Designing an antibody Fv against the bacterial UPF0235 protein DDG59_06610

The target is UPF0235 protein DDG59_06610: MTMRTERKFHDSSGGTAFVVRVVPKSARNEVAELMSDGTVRIHLTAPPVEGKANRQLIEFLADLFQVKASRVAILAGEKSKEKIISVEGLSPTAVEKILRDNIRDK

The starting Fv, numbered sequentially along each chain: VH: QVQLVQSGAEVKKPGASVKVSCKASGYTSTRGIIQWVRQAPGQGLEWMGEIYPRSGMTEYTENFKDRVTMTRDTSTSTVYMELSSLRSEDTAVYYCARRSGYTKEKPLTVVWGQGTLVTVSS VL: DIQMTQSPSSLSASVGDRVTITCGASENILDFLNWYQQKPGKAPKLLIYGADDLADGVPSRFSGSGSGTDFTLTISSLQPEDFATYYCQNSLGGQYTFGQGTKVEIK

Here is the predicted structure of the unmutated complex.
Amino acid sequence: MTMRTERKFHDSSGGTAFVVRVVPKSARNEVAELMSDGTVRIHLTAPPVEGKANRQLIEFLADLFQVKASRVAILAGEKSKEKIISVEGLSPTAVEKILRDNIRDK
Amino acid sequence: QVQLVQSGAEVKKPGASVKVSCKASGYTSTRGIIQWVRQAPGQGLEWMGEIYPRSGMTEYTENFKDRVTMTRDTSTSTVYMELSSLRSEDTAVYYCARRSGYTKEKPLTVVWGQGTLVTVSS
Amino acid sequence: DIQMTQSPSSLSASVGDRVTITCGASENILDFLNWYQQKPGKAPKLLIYGADDLADGVPSRFSGSGSGTDFTLTISSLQPEDFATYYCQNSLGGQYTFGQGTKVEIK
């Protein structure tokens, strides 16, 4: 029962939350699309085995955002293809700029 | 091996503008964030801002936001930094730098251009 | 903006000495702290990122520590090639403010 999708603005200690839709068993790890509602569609190579895809997602995002993996967390939806992700140390503006600069080619 | 090659030294008068280029060569030249850092003679490093070369989106420090413009030309893998309303205090070496990676699997790498001396004198 | 303050501004040491440089942030920057080395006439070189992660090709005598507001760069046994100026840099929030630098001179 998710009534809305929203991006969270960081507080003074610097963190951002956003929604990800995961597509497992893809050819490569990539940011596929930034959807109009703010959902980020991410392709992962990992199979849809719960622990593997979640671990790969965290590592992919940590590399993308240039933060330690411990700064990336799944706040909600661990068993779902739609997840709420937090990243500590980046503003919502920085998160959006990084995501847009890394959307897959074409 | 990404390399960054900057345009040559420039001499400018106060009130003019300067546009420094930074051309990337090697793998993934259209990816990675390009930062600009300057260093006045005998002084420390000063971060000016950055450009996301695929999107062209920018971030500037408060000190430069009214005078600096960063642009890119994706067809030539080149970014530009233009500083307007030059003063003698703007005399410095201007560096571009590309940062990529951050994790243990892909450690942070920062590649620097050779620097461009801009001299502002009357 | 977050201010970065290094101490000392300069120091002299002998080959083999343990050298410690500190960096203070005006507010909590977690572990978003980089260290750079710069030799005269050259571009800076990344040494440490994320407060304590060693960059590729950097000798193991360099180490970083700290979190929050207080950070330290340590050179466990100073070598002649370590004569340089060292800068810390905040990277929290996509801001990349440098400290003022610490010049290390070899006696």

All structures and binding outcomes here are predictions from modeled complexes, not measurements.

Problem: What does heavy Ser100Asn, in CDR-H3, do to the starting design?

Solution: It is predicted to impair binding, so the starting sequence remains the working design. Neither version settles into a reliable position on the target, leaving no contacts to explain the difference.

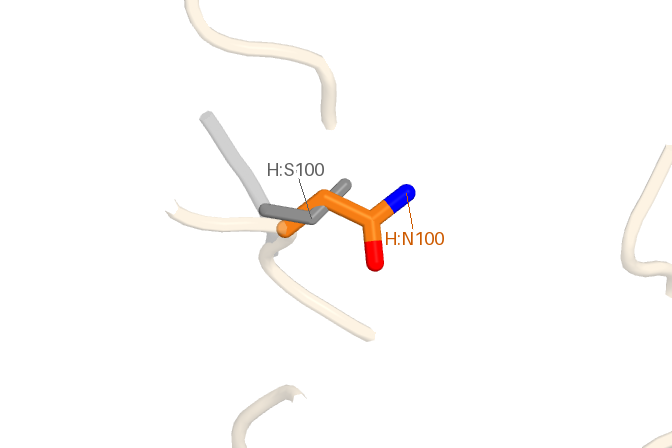
Heavy Ser100Asn, with the old binder overlaid on the new pose and no target residue close enough to draw; close-ups show old side chains in gray, new ones in orange and target residues in blue. Throughout, dashed lines are the polar contacts of just the one model drawn; the description keeps to bonds found in a majority of the models.

Problem: How does light Gln95Lys, in CDR-L3, fare?

Solution: This replacement is computed to be favorable and enters the working design. The Fv now adopts a defined pose, yet Lys95 makes no consistent contact with the target. The added positive charge may act indirectly, but the contacts do not show how.

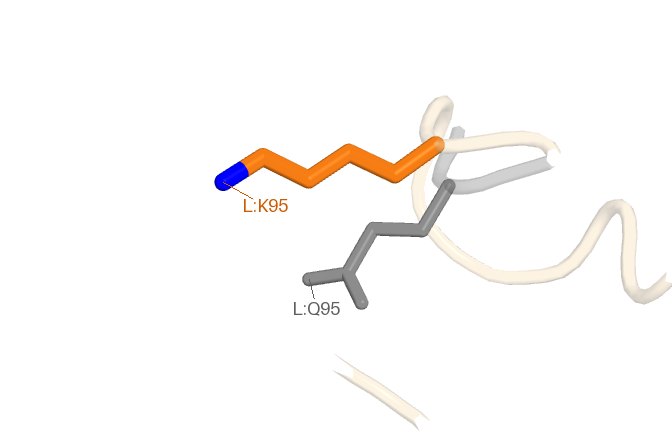
Light Gln95Lys, with no target residue near enough to appear.

Problem: What happens with heavy Met57Tyr, light Leu30Gly and light Tyr96Arg together?

Solution: The candidate is predicted to impair binding severely and is dropped. In the working design, heavy Met57 in CDR-H2 rests against target Lys97, light Leu30 in CDR-L1 lies against target Arg71 and Glu88, and light Tyr96 has no stable contact. These charged target residues have hydrocarbon stems that a nonpolar side chain can cover. Glycine cannot do that, and tyrosine may fit less easily than flexible methionine. The pose becomes uncertain, however, and no single replacement can be blamed.

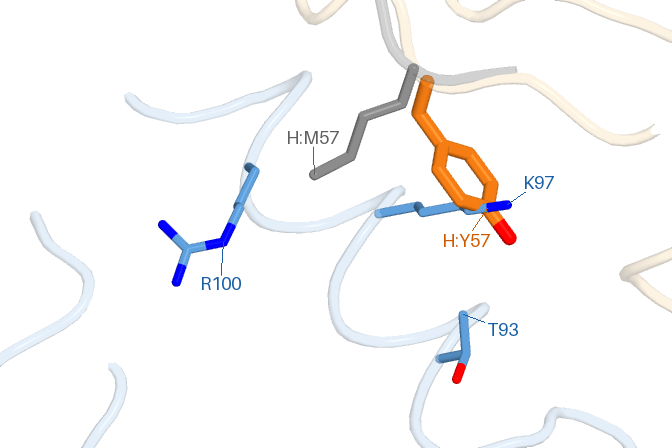
Heavy Met57Tyr overlaid on the earlier pose, with target Thr93, Lys97 and Arg100.

Problem: What about heavy Arg54Leu, heavy Arg99Tyr and light Leu30Lys?

Solution: These are computed to be strongly unfavorable, and the working design stands. Heavy Arg54 in CDR-H2 forms a salt bridge with target Asp105 and hydrogen bonds to the backbone of target Asp101 and Ile103, which a leucine side chain cannot do. Heavy Arg99 in CDR-H3 hydrogen bonds to target Gln66, and lysine at light 30 would bring positive charge near target Arg71. Any of these changes could explain why no dependable pose remains.

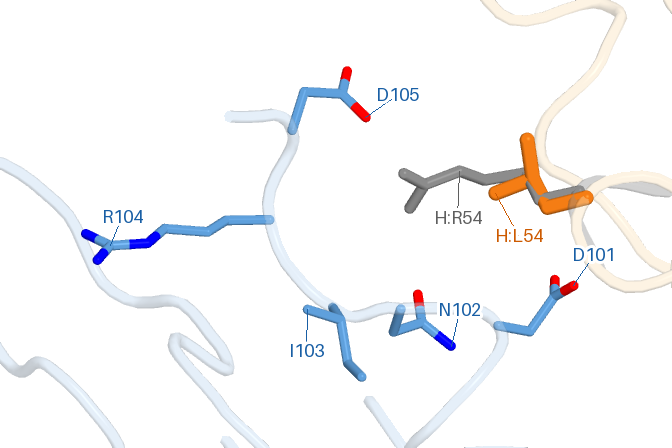
Heavy Arg54Leu overlaid on the earlier pose, with target Asp101 through Asp105.

Problem: What comes of pairing heavy Gly56Asn and Met57Leu in CDR-H2?

Solution: The pair is predicted to improve binding, and both are carried forward. Leucine lies against target Lys97 as methionine did, while position 56 stays clear of the target. A backbone hydrogen bond appears elsewhere, between light Gly93 and target Gly89. The Fv may sit a little differently, though the responsible replacement is unknown.

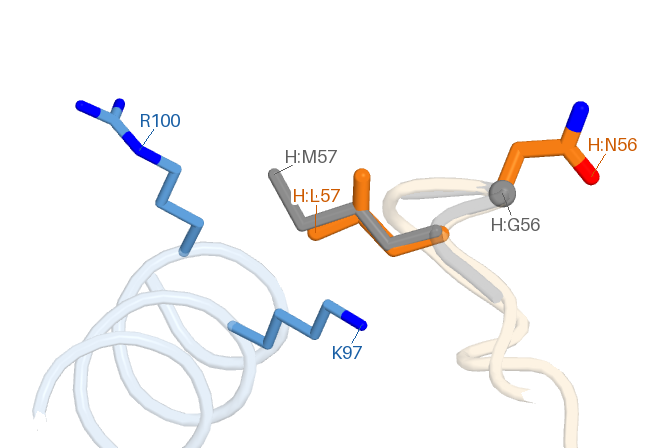
Heavy Met57Leu and Gly56Asn, with target Lys97 and Arg100.

Problem: How do heavy Ser55Thr, heavy Leu57Met and light Gly93Tyr perform?

Solution: A large impairment of binding is predicted, so none is adopted. Heavy Ser55 in CDR-H2 hydrogen bonds to target Asp101 through both backbone and side chain, and threonine's extra methyl group might crowd that spot. Methionine has already been accommodated at heavy 57, against target Lys97. Tyrosine adds bulk in CDR-L3, where light Gly93 meets target Gly89. The model cannot place this candidate reliably, so the cause stays open.

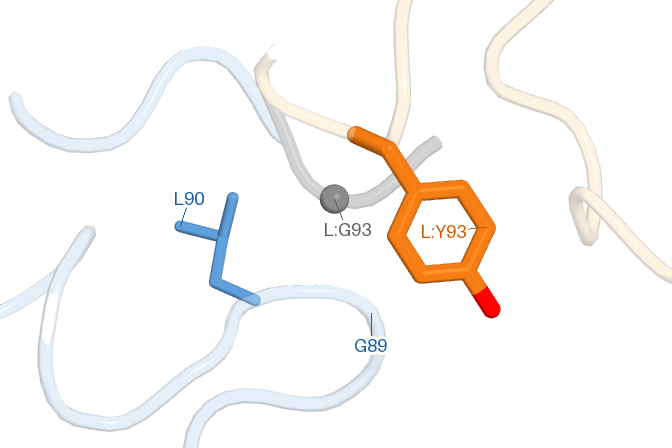
Light Gly93Tyr overlaid on the earlier pose, with target Gly89 and Leu90.

Problem: What is the effect of heavy Leu57Met and Lys104Ser with light Leu92Tyr and Gly93Tyr?

Solution: The combination is computed to be favorable and becomes the working design. Light Tyr93 keeps the backbone bond to target Gly89, adds hydrogen bonds to target Asp11, Gly15 and Ser91, and lies across target Gly14, Gly15, Gly89, Leu90 and Ser91. Glycines leave backbone exposed, which suits a flat ring with a polar tip. Light Tyr92 takes over leucine's contact with target Gly89, heavy Met57 reaches target Arg100 as well as Lys97, and heavy 104 remains off the interface.

Elsewhere, heavy Tyr102 shifts from target Val67 and Lys68 to Leu64, and heavy Ser55 loosens against target Asp101. Light Tyr93 is the likeliest contributor, though it is not isolated. It also appeared in the previous candidate, so either heavy Thr55 hurt there or the tyrosine needs its new companions.

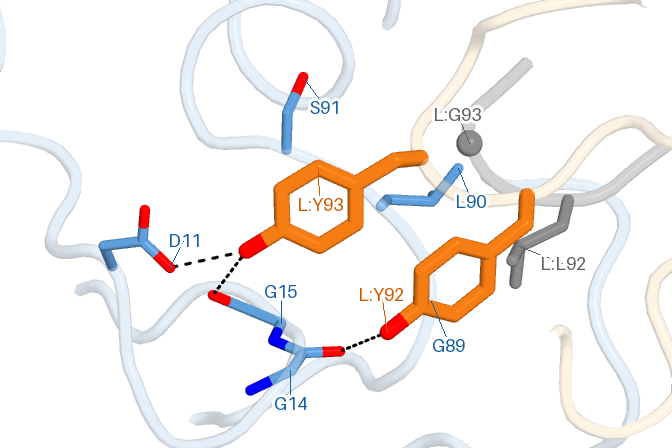
Light Gly93Tyr and Leu92Tyr, with target Asp11, Gly14, Gly15, Gly89, Leu90 and Ser91.

Problem: Where do heavy Ser55Thr, Asn56Gly and Lys106Arg, plus light Tyr93Gly, lead?

Solution: They are predicted to impair binding and are set aside. The Fv moves to a different pose, in which light Gly93 only grazes target Lys68 and Ser70 and heavy Arg106 brushes target Asn29. Heavy 55 loses its faint contact with target Arg100 and Asp101, and heavy 56 still has no partner. Removing the tyrosine's network plausibly releases the old pose, although the other replacements may contribute.

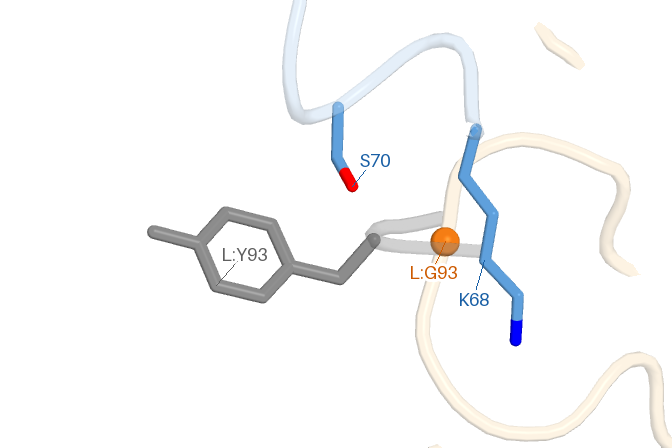
Light Tyr93Gly, with the old binder overlaid on the new pose and target Lys68 and Ser70 drawn.

Problem: What does light Phe32Val, in CDR-L1, do on its own?

Solution: It is computed to be highly unfavorable, and phenylalanine stays. The ring spans target Val67, Glu88 and Gly89, and with valine the complex has no well-defined arrangement. Both residues are hydrophobic, so this site probably needs the reach and broad face of the ring.

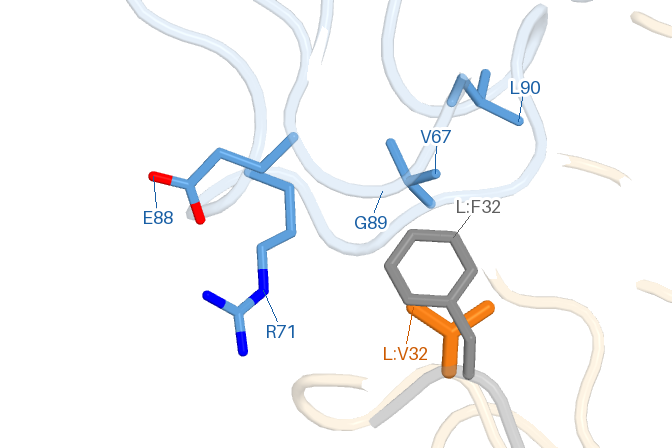
Light Phe32Val, with target Val67, Arg71, Glu88, Gly89 and Leu90.

Problem: How does the heavy-chain trio Ser55Thr, Ser100Gly and Lys106Arg compare?

Solution: It is predicted to impair binding greatly and is discarded. In the working design, heavy Ser55 skims target Arg100 and Asp101, the backbone of heavy Ser100 hydrogen bonds to target Gln66, and heavy Lys106 has no regular partner. These modest contacts do not explain the loss of a reliable pose. Heavy Thr55 recurs in unfavorable candidates, but always with other replacements.

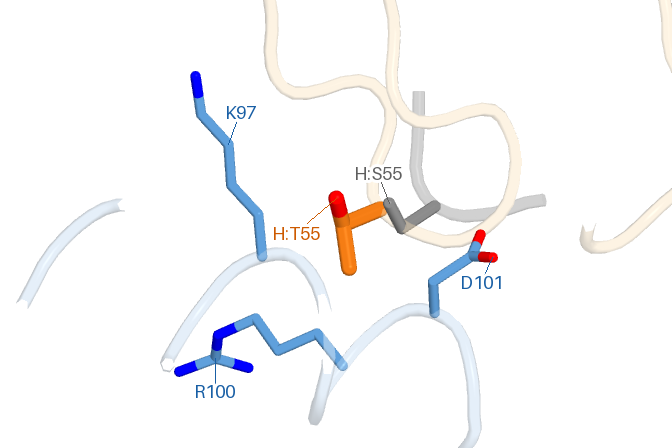
Heavy Ser55Thr overlaid on the earlier pose, with target Lys97, Arg100 and Asp101.

Problem: What follows from heavy Met57Glu, Thr58Ala and Ser100Thr with light Tyr93Val?

Solution: The set is computed to be very unfavorable, leaving the working design unchanged. No trustworthy pose emerges. Valine lacks the ring and hydroxyl that light Tyr93 uses around target Asp11 and Gly89, and glutamate puts charge where heavy Met57 covers target Lys97 and Arg100. Heavy Thr58 and Ser100 bond to target Lys97 and Gln66 through their backbones, so their replacement is harder to interpret. The effects cannot be separated.

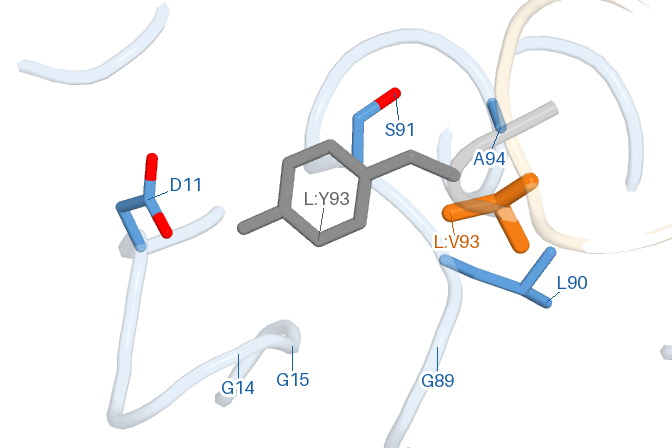
Light Tyr93Val overlaid on the earlier pose, with target Asp11, Gly14, Gly15, Gly89, Leu90, Ser91 and Ala94.

Problem: What results from heavy Ile33Pro, Ser100Gly and Glu105Ser?

Solution: Binding is predicted to improve, and all three join the working design. Heavy 33 in CDR-H1 and 105 in CDR-H3 have no lasting target contact before or after, and heavy 100 goes from a backbone bond with target Gln66 to a glancing touch.

The gains lie elsewhere. Heavy Glu50 forms a salt bridge with target Lys97 as heavy Thr58 loses its bond there, heavy Met57 reaches target Glu96, and light Phe32 reaches target Leu90. Proline restricts a backbone and glycine frees it, so altered loop shape is a reasonable guess. Heavy Gly100 alone seems unlikely to explain its earlier candidate's poor result.

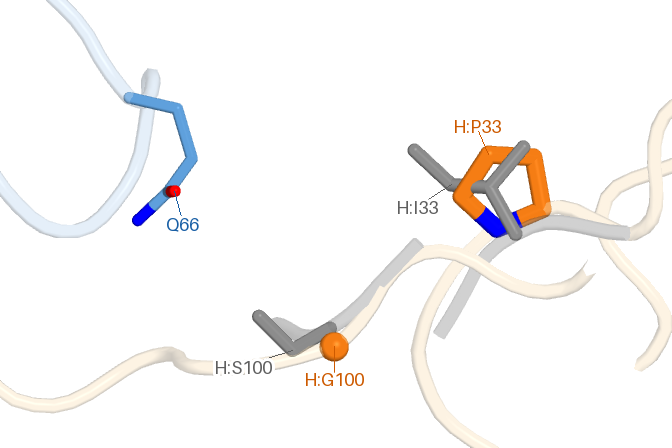
Heavy Ser100Gly and Ile33Pro, with target Gln66.

Problem: How do heavy Gly32Pro and light Leu30Ile, Tyr92Phe and Tyr93Arg turn out?

Solution: They are predicted to impair binding sharply, and none is kept. Proline has no backbone NH to donate, and the bond from heavy 32 to target Asp101 disappears. Light Ile30 only skims target Arg71 and Glu88, while light Phe92 retains target Gly89 and adds Gly14. Light Arg93 gains a salt bridge with target Asp11 and keeps the backbone bond to Gly89, but gives up much of the ring's coverage.

The salt bridge from heavy Glu50 to target Lys97 also goes. New backbone bonds around target Asp101 and Asn102 apparently fail to offset these combined losses.

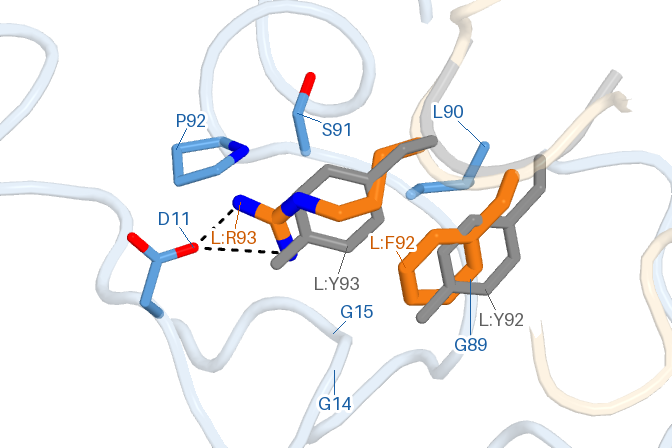
Light Tyr93Arg and Tyr92Phe, with target Asp11, Gly14, Gly15 and Gly89 through Pro92.

Problem: What does heavy Gly100Arg change?

Solution: It is computed to be roughly neutral, so glycine remains. Glycine just brushes target Gln66, and arginine finds no consistent partner. The long side chain seems to be tolerated without adding anything.

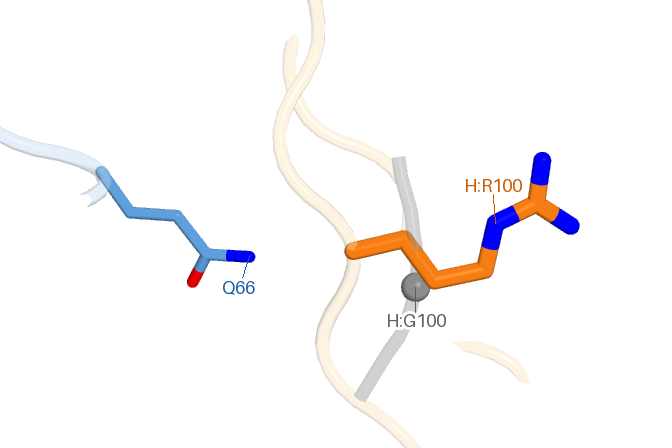
Heavy Gly100Arg, with target Gln66.

Problem: How does light Gly50Asn, in CDR-L2, affect the complex?

Solution: This replacement is predicted to improve binding and is adopted. Glycine offered a backbone hydrogen bond to target Lys68. Asparagine instead rests against Lys68 and hydrogen bonds to the backbone of target Gln66, suggesting that a short amide fits here. Heavy Arg99 also bonds to target Gln66, heavy Arg31 bonds to the backbone of target Ile103, and light Phe32 contacts target Glu88.

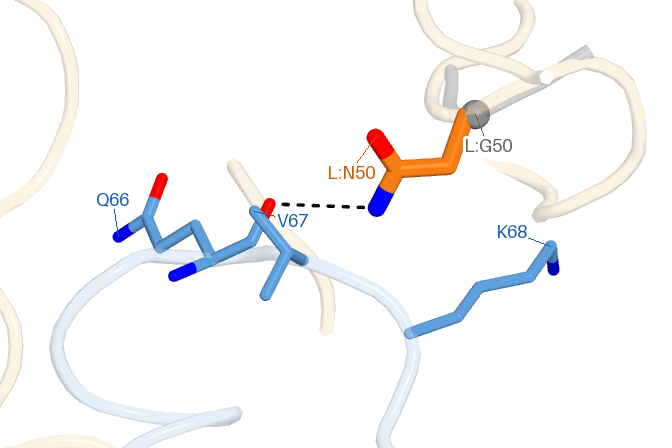
Light Gly50Asn, with target Gln66, Val67 and Lys68.

Problem: What do heavy Arg31Lys, Tyr52Trp and Met57Ala do alongside light Asn50Gln?

Solution: Together they are computed to be markedly unfavorable and are not retained. Heavy Lys31 keeps arginine's charge but loses its hydrogen bonds to the backbone of target Asp101 and Ile103. Heavy Ala57 touches target Lys97 but no longer Glu96 or Arg100. Light Gln50, one carbon longer than asparagine, still meets target Lys68 but misses the Gln66 backbone.

Heavy Trp52 adds target Ile98 to its contacts with Lys97 and Asp101, while heavy Glu50 and Arg99 lose their bonds to the target. Even conservative replacements can apparently spoil hydrogen-bond geometry, though none is tested alone here.

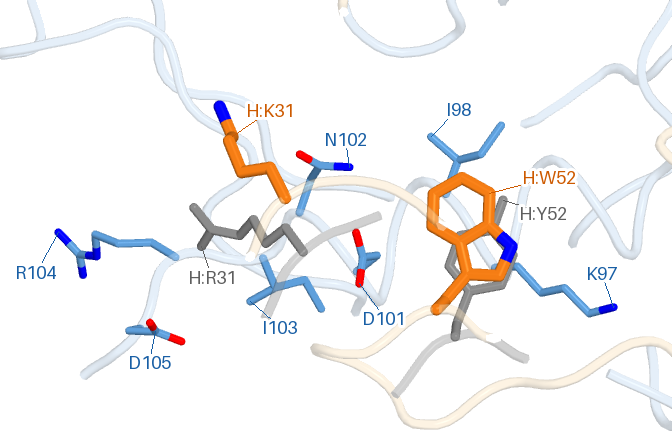
Heavy Tyr52Trp and Arg31Lys, with target Lys97, Ile98 and Asp101 through Asp105.

Problem: What is the outcome of light Tyr92Asn?

Solution: It is predicted to impair binding substantially, so tyrosine stays. Asparagine hardly reaches target Gly89, which tyrosine, leucine and phenylalanine all cover. Light Tyr93 gains contact with target Ala94, but heavy Glu50 loses target Lys97, light Phe32 loses target Glu88, and light Asn50 loses its bond to target Gln66. A bulky side chain at light 92 probably helps seat the whole Fv.

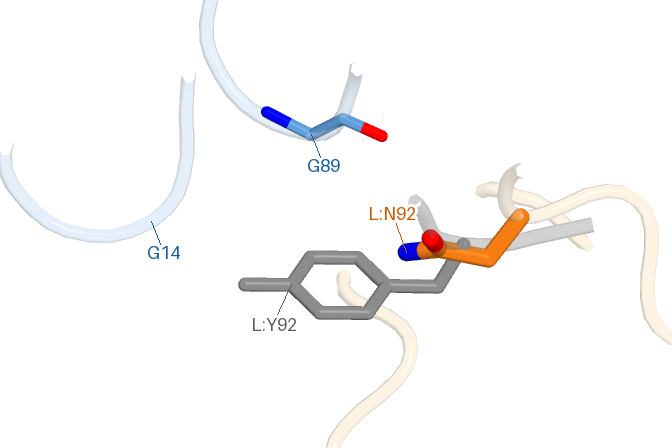
Light Tyr92Asn, with target Gly14 and Gly89.

The best design overall is the working design established by light Gly50Asn: VH: QVQLVQSGAEVKKPGASVKVSCKASGYTSTRGPIQWVRQAPGQGLEWMGEIYPRSNMTEYTENFKDRVTMTRDTSTSTVYMELSSLRSEDTAVYYCARRGGYTSSKPLTVVWGQGTLVTVSS VL: DIQMTQSPSSLSASVGDRVTITCGASENILDFLNWYQQKPGKAPKLLIYNADDLADGVPSRFSGSGSGTDFTLTISSLQPEDFATYYCQNSYYGKYTFGQGTKVEIK

It carries heavy Ile33Pro, Gly56Asn, Ser100Gly, Lys104Ser and Glu105Ser, and light Gly50Asn, Leu92Tyr, Gly93Tyr and Gln95Lys. Its predicted binding is far better than that of the start, and its modeled interface is well defined.

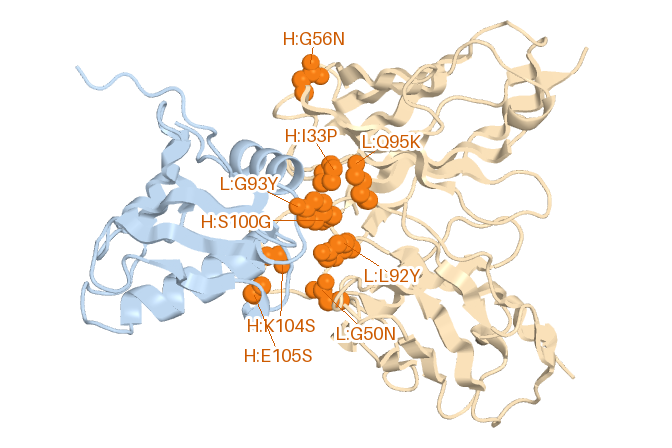
The final complex, with the target pale blue, the binder pale orange and side chains that differ from the start as orange spheres.

The predictions favor aromatic coverage around target Gly89, from light Phe32, Tyr92 and Tyr93, with Tyr93 also hydrogen bonding to target Asp11. They favor a short amide at light 50 for the target Gln66 backbone. In the model, light Asp52 and Asp53 pair with target Lys68, light Asp31 pairs with target Arg71, and light Leu30 provides nonpolar packing beside it.

On the heavy chain, the favored pattern surrounds target Lys97 with acidic Glu50 and Glu59, aromatic Tyr52 and a long nonpolar residue at 57. Heavy Arg31, Arg54 and the Gly32 backbone engage the target from Asp101 to Asp105, heavy Arg99 bonds to target Gln66, and heavy Tyr102 covers target Phe60, Asp63 and Leu64.

The clearest predicted penalties come from shrinking light Phe32 to valine or light Tyr92 to asparagine. On weaker evidence from combined replacements, the predictions also argue against threonine at heavy 55, proline at heavy 32, and replacing light Leu30, light Tyr93 or the heavy arginines that contact the target.